Substitutions in a minibinder against the sulfurtransferase TusA

The target is TusA from Micrococcales, a member of a family of small sulfur-carrier proteins.

Target sequence: MSTPGACGASDGGSTGRSPTGEPSVVEESSVEESPTTVDARGARCPMPVIMVARAAASLPGGSLVTLIATDPAARHDVPAWARIRGHVVVDDSPAPSRPDEVRITVRLSEHG

Starting binder, a helical protein of 63 residues: SMRRRIVRFMRLLRQGRKSFVQLERFVKRNRRRIDVSFLRKVGRLFGLGEVVEIVVDDLFINQ

Modelled complex:
């Protein structure tokens, strides 16, 4: 009587032990809300450039990185950094609710 | 002296009174007078080593 055991233990039914593929839920690479975001608000230049450069160094080519900063110098510094590294600025529009923030999205170079 | 100018620029850069773009211009305009080893050393002393490497790679090494 101690073996209703067909239950719980195999609740590891979520066990995809076979690495057949990630749960499809993790495939969000094309979702702009989940790109790597570097929060540099409150940091003075050149700290926003340092922070975005560090994040970029840990990401593969083709990745998107969004910088958020409050130092107005970042809106010129980050594009200059991207140009030097061969990255492409794909958006530099501020959020409507935060027009004073610098928001820059950069696609990282495939050069590697 | 160029050494004093580099130290002053790095101090201002750390304080947020100079920008990365301004550093790039300063180094470009003075590239034949700047000792790269000294620039790197001062950059590291101010905690700006990473930003100095970006500029050095572009202007002195990678051209």
């Amino acid at each position: 009587m101690s073996t209703p055991g067909a239950c719980g233990a195999s609740d590891g039914g979520s066990t995809g032990r076979s690495p057949t593929g990630e749960p499809s839920v993790v495939e969000e690479s094309s979702v702009e809300e989940s790109p790597t975001t570097v929060d540099a608000r409150g940091a003075r230049c050149p700290m926003p450039v340092i922070m975005v450069a560090r994040a970029a160094a840990s990401l593969p080519g083709g990745s998107l990185v969004t910088l958020i900063a409050t130092d107005p110098a970042a809106r010129h510094d980050v594009p200059a950094w991207a140009r030097i590294r061969g990255h492409v600025v794909v958006d530099d529009s501020p959020a409507p609710s935060r027009p004073d923030e610098v928001r820059i999205t950069v696609r990282l170079s495939e050069h590697g | 002296s160029m050494r004093r100018r580099i130290v002053r620029f790095m101090r201002l850069l750390r304080q947020g009174r100079k920008s990365f773009v301004q550093l790039e211009r300063f180094v470009k305009r003075n590239r034949r007078r700047i000792d790269v080893s000294f620039l790197r050393k001062v950059g590291r002393l101010f905690g700006l080593g990473e930003v100095v490497e970006i500029v050095v790679d572009d202007l002195f090494i990678n051209q």

The site on the target comprises a loop bearing R44, C45 and P46, a helical stretch with V49, I50, A53 and R54, and another running from A73 to R85. Nothing here comes from a binding experiment: every structure and every outcome is computed. Each variant is built on the best design so far, the incumbent, and compared with it. All substitutions are in the binder.

1. What does F to W at position 20 do? In the binder's second helix, F20 packs against target V49, D77, A80, W81 and I84, and its backbone hydrogen-bonds to D77. Prediction: The modelled interaction gets much weaker. No reliable pose emerges, which suggests that the larger double ring does not fit the space among these residues.

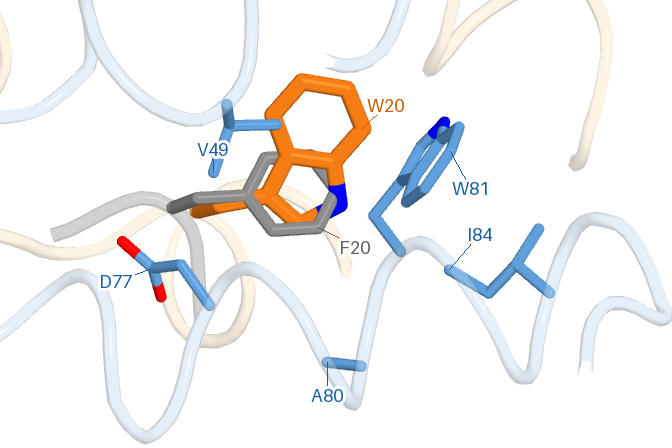
F to W at position 20 with target V49, D77, A80, W81 and I84; close-ups show the old side chain gray, the new one orange and target residues blue. Dashes in these pictures mark polar contacts in a single prediction; the text goes by what most predictions agree on, which may be fewer bonds.

2. What happens with Q to W at position 15, V to H at position 21 and I to W at position 54 together? Q15, in the first helix, grazes target R44. V21, in the second, rests on target H76 and D77, with a backbone hydrogen bond to D77. I54, in the fourth, lies against target W81 and I84. Prediction: The combination is expected to improve binding, and it becomes the incumbent. W15 makes no lasting contact, H21 keeps H76 and the backbone bond, and W54 spreads over target V49, I50, A53 and W81. Binder D58 gains a salt bridge to target R83, while binder V51 leaves target P46. Broader nonpolar burial by W54 is a plausible reason, but the credit cannot be divided from this variant.

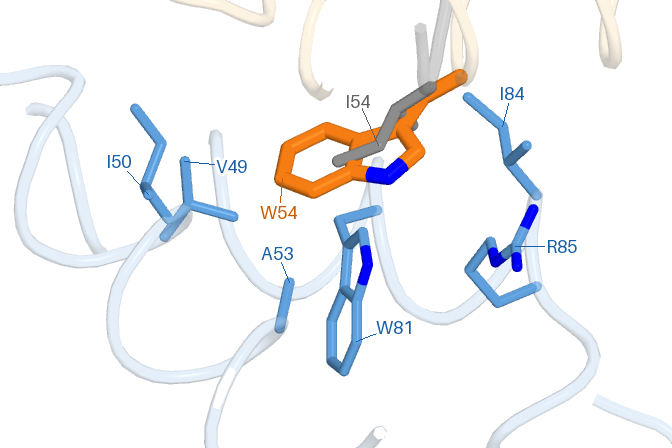
I to W at position 54, with target V49, I50, A53, W81, I84 and R85.

3. How does V to L at position 51 fare? V51, in the fourth helix, packs against target I50. Prediction: One extra carbon is predicted to impair binding severely, and the binder has no dependable placement. Leucine reaches farther and branches later than valine, so it may crowd a closely fitted spot.

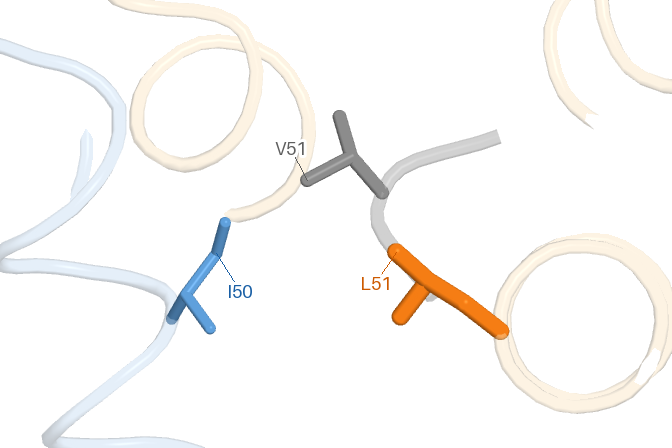
V to L at position 51, overlaid on the earlier pose, with target I50.

4. What follows from S to F at position 19? S19, in the loop before the second helix, lightly touches target C45, A73 and D77. Prediction: The modelled interaction weakens greatly, leaving no trustworthy pose. Serine's light contacts probably reflect a narrow gap with no room for a ring.

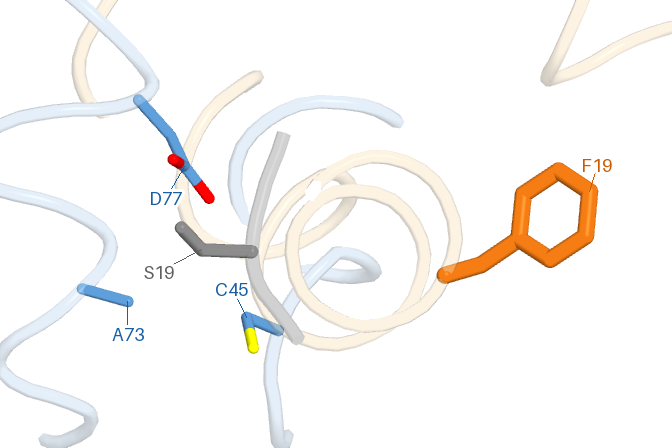
S to F at position 19, overlaid on the earlier pose, with target C45, A73 and D77.

5. What is the effect of L to I at position 48? L48, in the fourth helix, brushes target P46 and I50. Prediction: This substitution is expected to impair binding. I48 brushes the same residues, binder V51 regains target P46, and binder K28 moves away from the like charge of target R83. These contacts do not explain the loss, though isoleucine's poorer suitability for helices might contribute.

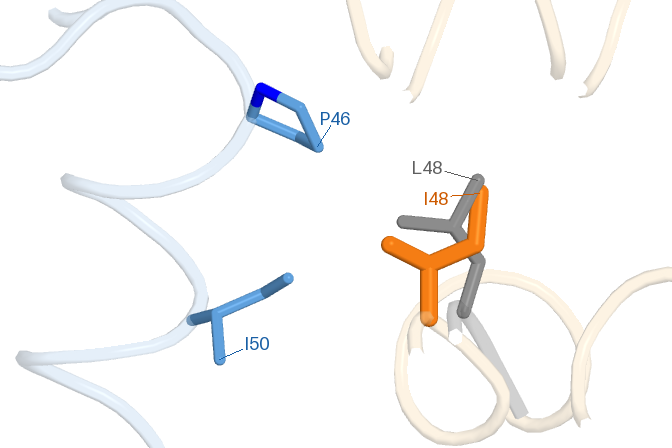
L to I at position 48, with target P46 and I50.

6. What about F to E at position 20? In the incumbent, F20 sits against target D77, A80, W81 and I84, with its backbone bonded to D77. Prediction: The modelled interaction becomes far weaker, and no convincing complex forms. Glutamate would bring a negative charge into largely nonpolar surroundings beside the acidic D77, probably at a heavy cost.

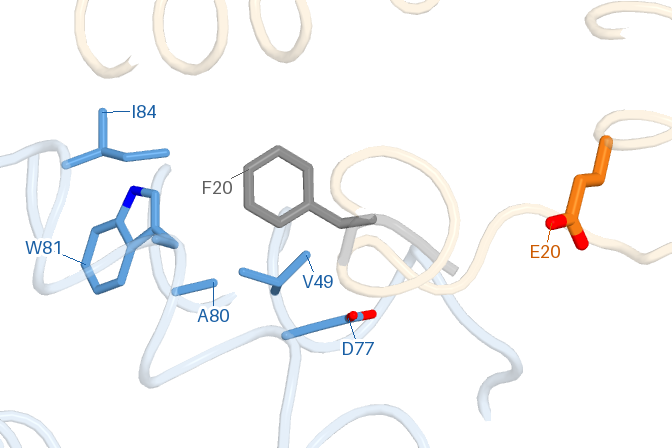
F to E at position 20, overlaid on the earlier pose, with target V49, D77, A80, W81 and I84.

7. Where does F to Y at position 20 lead? This adds a hydroxyl to the ring that contacts target D77, A80, W81 and I84. Prediction: Tyrosine is predicted to impair binding greatly. Y20 keeps those contacts and the backbone hydrogen bond, so they do not account for the result. The hydroxyl may be buried without room or without a hydrogen-bonding partner.

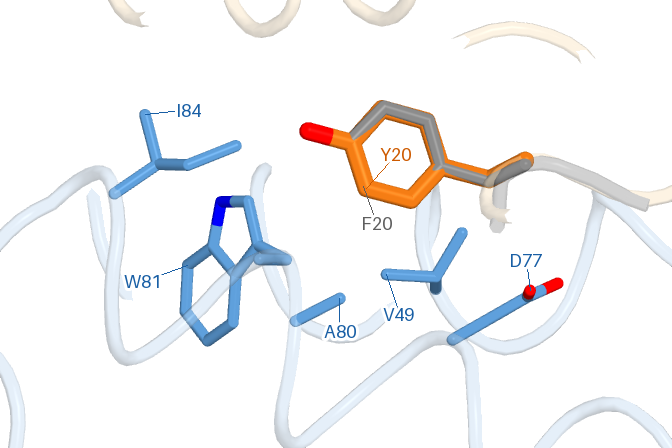
F to Y at position 20, with target V49, D77, A80, W81 and I84.

8. What comes of G to W at position 16? G16, in the loop after the first helix, just reaches target R44 and C45. Prediction: A much weaker modelled interaction results, with no settled pose. Glycine permits close approach and backbone angles that other residues resist, and tryptophan could disrupt either.

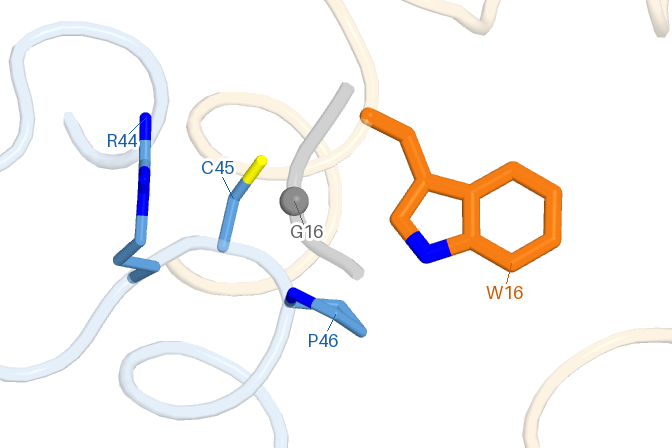
G to W at position 16, overlaid on the earlier pose, with target R44, C45 and P46.

9. What does D to A at position 57 change? D57, in the fourth helix, forms a salt bridge with target R85. Prediction: The modelled interaction is essentially unchanged, and the incumbent stays. A57 has no persistent target contact. The bridge apparently adds little, as is common when both charges can be satisfied by water.

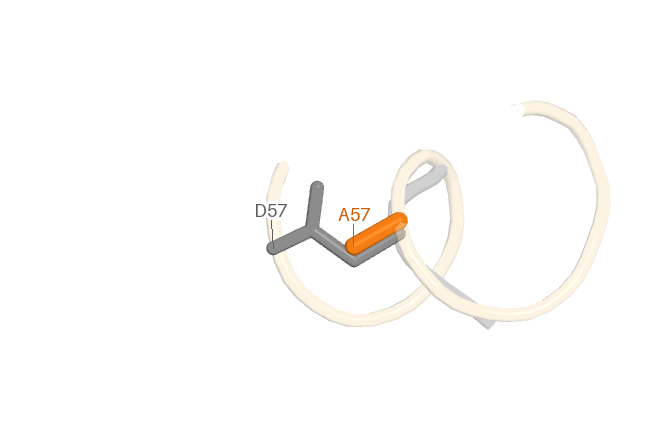
D to A at position 57, with the old binder overlaid on the new pose and no target residue near enough to draw.

10. How does W to M at position 54 turn out? W54 covers target V49, I50, A53 and W81. Prediction: Methionine is expected to impair binding sharply. M54 retains only I50, and binder D58 loses its bridge to target R83. Binder F20 and V51 pick up target V49 and P46, respectively, without making up the loss. A thin, flexible chain seems unable to replace the broad indole ring.

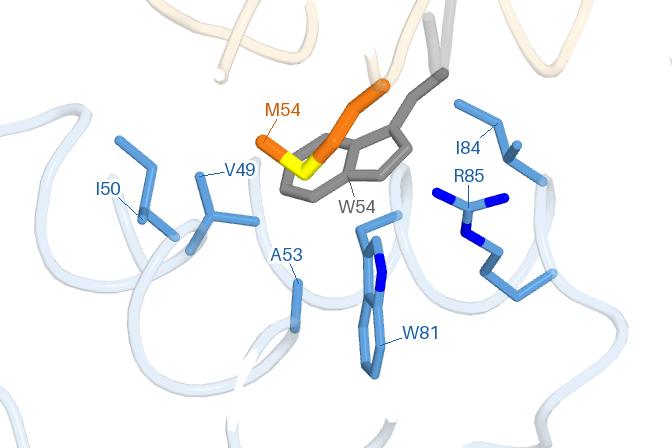
W to M at position 54, with target V49, I50, A53, W81, I84 and R85.

11. What results from E to Y at position 24? E24, in the second helix, makes a salt bridge with target R83. Prediction: The modelled interaction gets stronger, and this variant is the new incumbent. Y24 packs against target I84, and binder K28 is no longer close to target R83. Covering a nonpolar side chain with a ring may be worth more here than the charge pair.

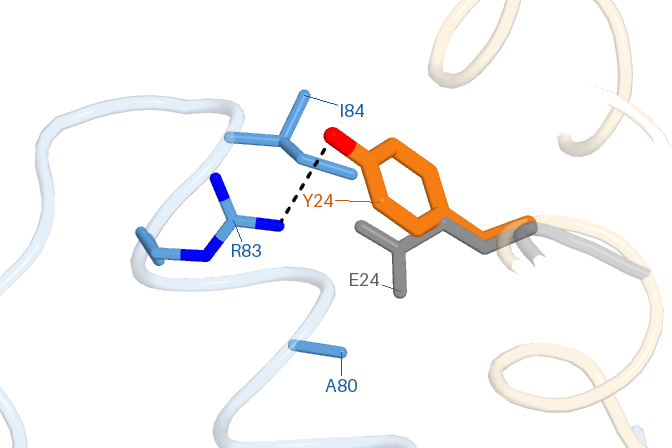
E to Y at position 24, with target A80, R83 and I84.

12. What happens with F to Q at position 20? F20 still rests on target D77, A80, W81 and I84. Prediction: Glutamine is predicted to impair binding heavily, and the pose becomes uncertain. Since this side chain is neutral, charge alone is unlikely to explain the glutamate result. Both lack the nonpolar ring.

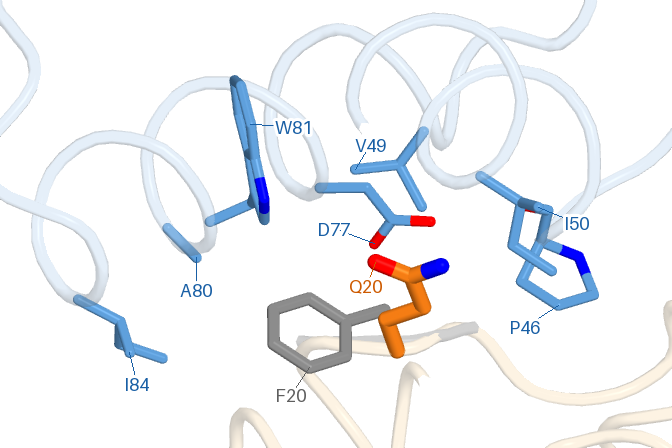
F to Q at position 20, overlaid on the earlier pose, with target residues including D77, A80, W81 and I84.

13. And F to L at position 20? An aliphatic side chain replaces the ring lying against target D77, A80, W81 and I84. Prediction: The modelled interaction again gets far weaker, without a credible pose. Hydrophobicity is apparently not enough. Taken together, the variants here suggest a pocket matched to phenylalanine's size, flatness and lack of polar groups.

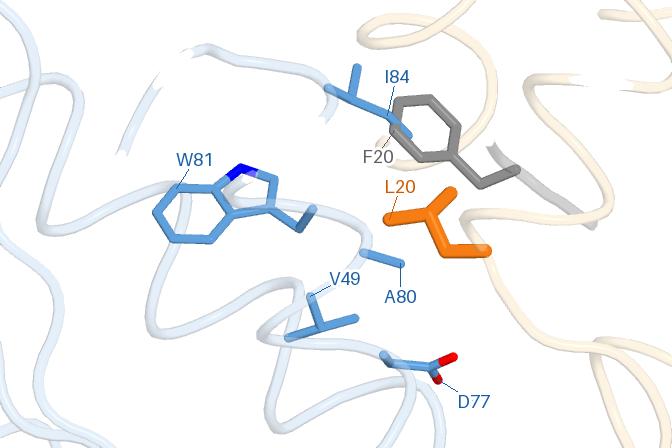
F to L at position 20, with target V49, D77, A80, W81 and I84.

14. What is the effect of W to Y at position 54? W54 spans target V49, I50, A53 and W81. Prediction: A large drop in binding is expected, and the model finds no firm placement. As with methionine, the side chain is probably too small to cover this patch, even though it is aromatic.

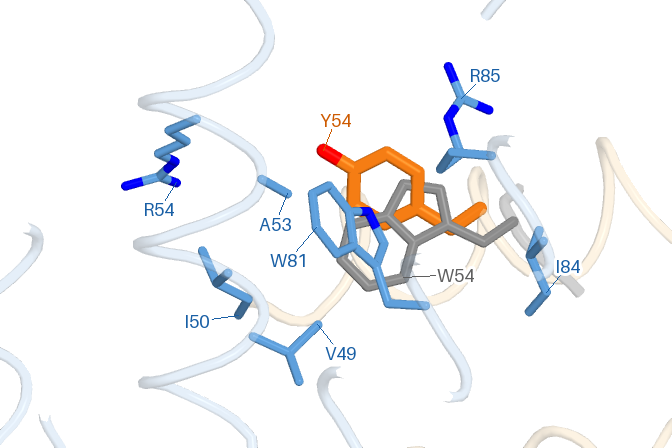
W to Y at position 54, with target residues including V49, I50, A53 and W81.

15. How does W to Q at position 15, restoring the starting residue, fare? In the present incumbent, the backbone of W15 hydrogen-bonds to target R44. Prediction: The reversal is predicted to improve binding and is carried forward. Q15 makes the same bond, so the contacts offer no explanation, though a polar side chain may suit a spot where the ring found nothing to cover. This suggests that W15 was a passenger in variant 2, with the gain coming from H21, W54 or both.

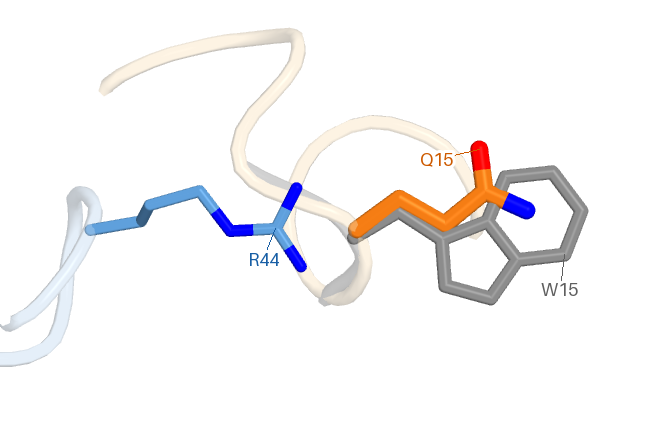
W to Q at position 15, with target R44.

16. What follows from D to E at position 58? D58, in the fourth helix, packs against target I84. Prediction: The modelled interaction gets weaker. E58 still lies on I84, leaving the cause unclear. The longer side chain may place its charge less comfortably.

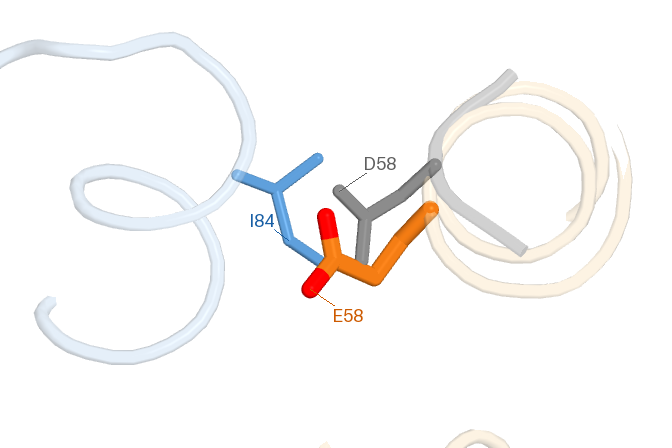
D to E at position 58, with target I84.

17. What comes of combining Y to W at position 24, E to K at position 50 and D to E at position 58? Y24 and D58 both touch target I84, while E50, in the fourth helix, packs against target R54 and forms a salt bridge with it. Prediction: Together they are expected to impair binding severely, and no reliable pose remains. K50 would face a like charge in R54, a plausible cause. However, E58 was already unfavorable alone and W24 may be too bulky, so no single substitution can take the blame.

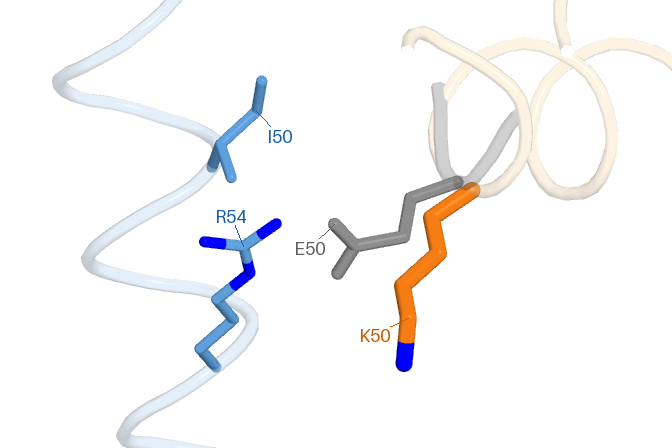
E to K at position 50, overlaid on the earlier pose, with target I50 and R54.

18. What about K to T at position 18, S to V at position 19 and L to K at position 48? In the binder's loop, K18 grazes target C45 and S19 packs against it, while L48 brushes target P46. Prediction: The modelled interaction becomes much weaker. The binder shifts, with T18 on target A73 and neither V19 nor K48 holding a contact. Binder F20 gains target P46, and Y24 gains target A80 and W81. However, binder L13 leaves P46, and the backbone bonds from Q15 to target R44 and from F20 to target D77 disappear. Losing these anchors probably matters, though which substitution causes the shift is unresolved.

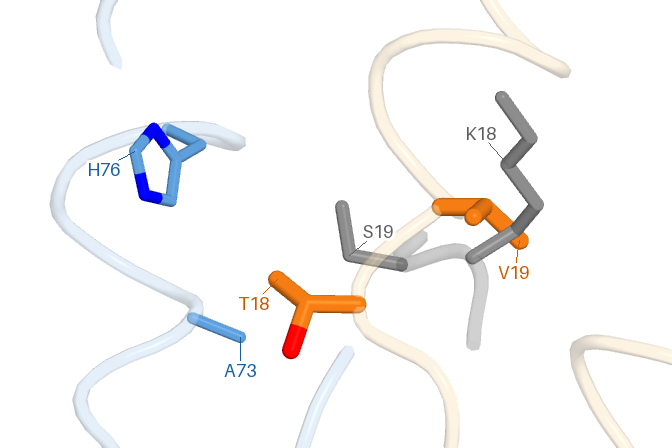
S to V at position 19 and K to T at position 18, with the old binder overlaid on the new pose, beside target A73 and H76.

19. What does G in place of the acid do, in D to G at position 58? D58 lies against target I84. Prediction: The modelled interaction stays about the same, and the incumbent is kept. G58 only skims I84, while binder D57 forms a salt bridge with target R85. Either the aspartate contributes little or that bridge offsets its loss.

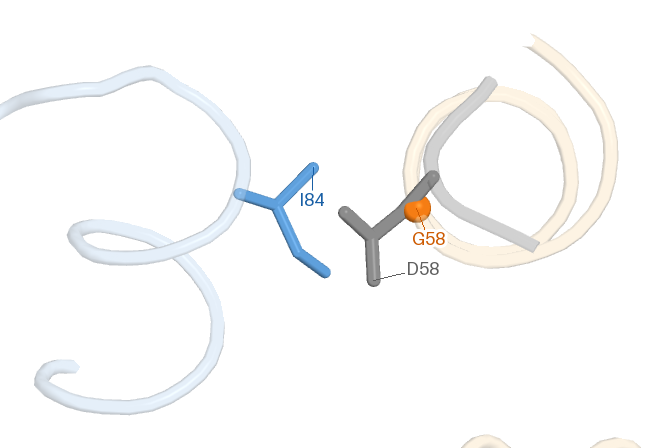
D to G at position 58, with the old binder overlaid on the new pose, beside target I84.

The best design overall is variant 15. It carries V to H at position 21, E to Y at position 24 and I to W at position 54. It is predicted to bind far better than the starting design, and its modelled interface is confident.

Final sequence: SMRRRIVRFMRLLRQGRKSFHQLYRFVKRNRRRIDVSFLRKVGRLFGLGEVVEWVVDDLFINQ

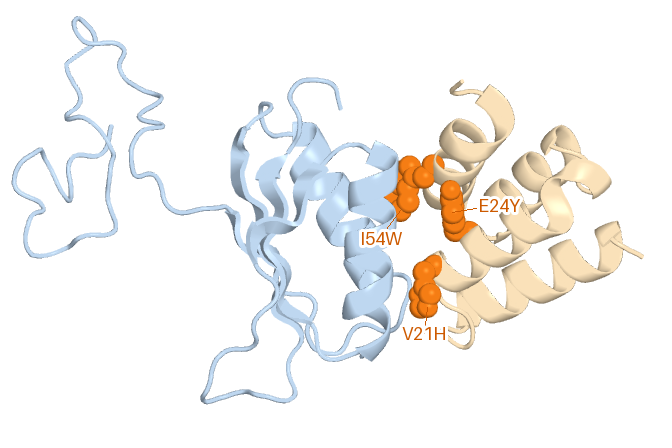
The final complex, with the target pale blue, the binder pale orange and side chains that differ from the start as orange spheres.

What does this target want from a binder? The predictions favor an interface built on two particular rings: phenylalanine at position 20, against target D77, A80, W81 and I84, and tryptophan at position 54, across target V49, I50, A53 and W81. Around them, they favor tyrosine over glutamate at 24 to cover target I84, a compact valine at 51 against target I50, and glutamine over tryptophan at 15, where the backbone bonds to target R44.

The best model also has binder H21 packing on target H76 and hydrogen-bonding to D77, binder L13 on target P46, and binder E50 paired with target R54, although none of these was tested alone. Positions 57 and 58 appear to tolerate smaller residues.

The predictions argue against bulky rings at loop positions 16 and 19, longer side chains at 51 and 58, isoleucine at 48, and every replacement tried for F20 or W54, even the close chemical relatives.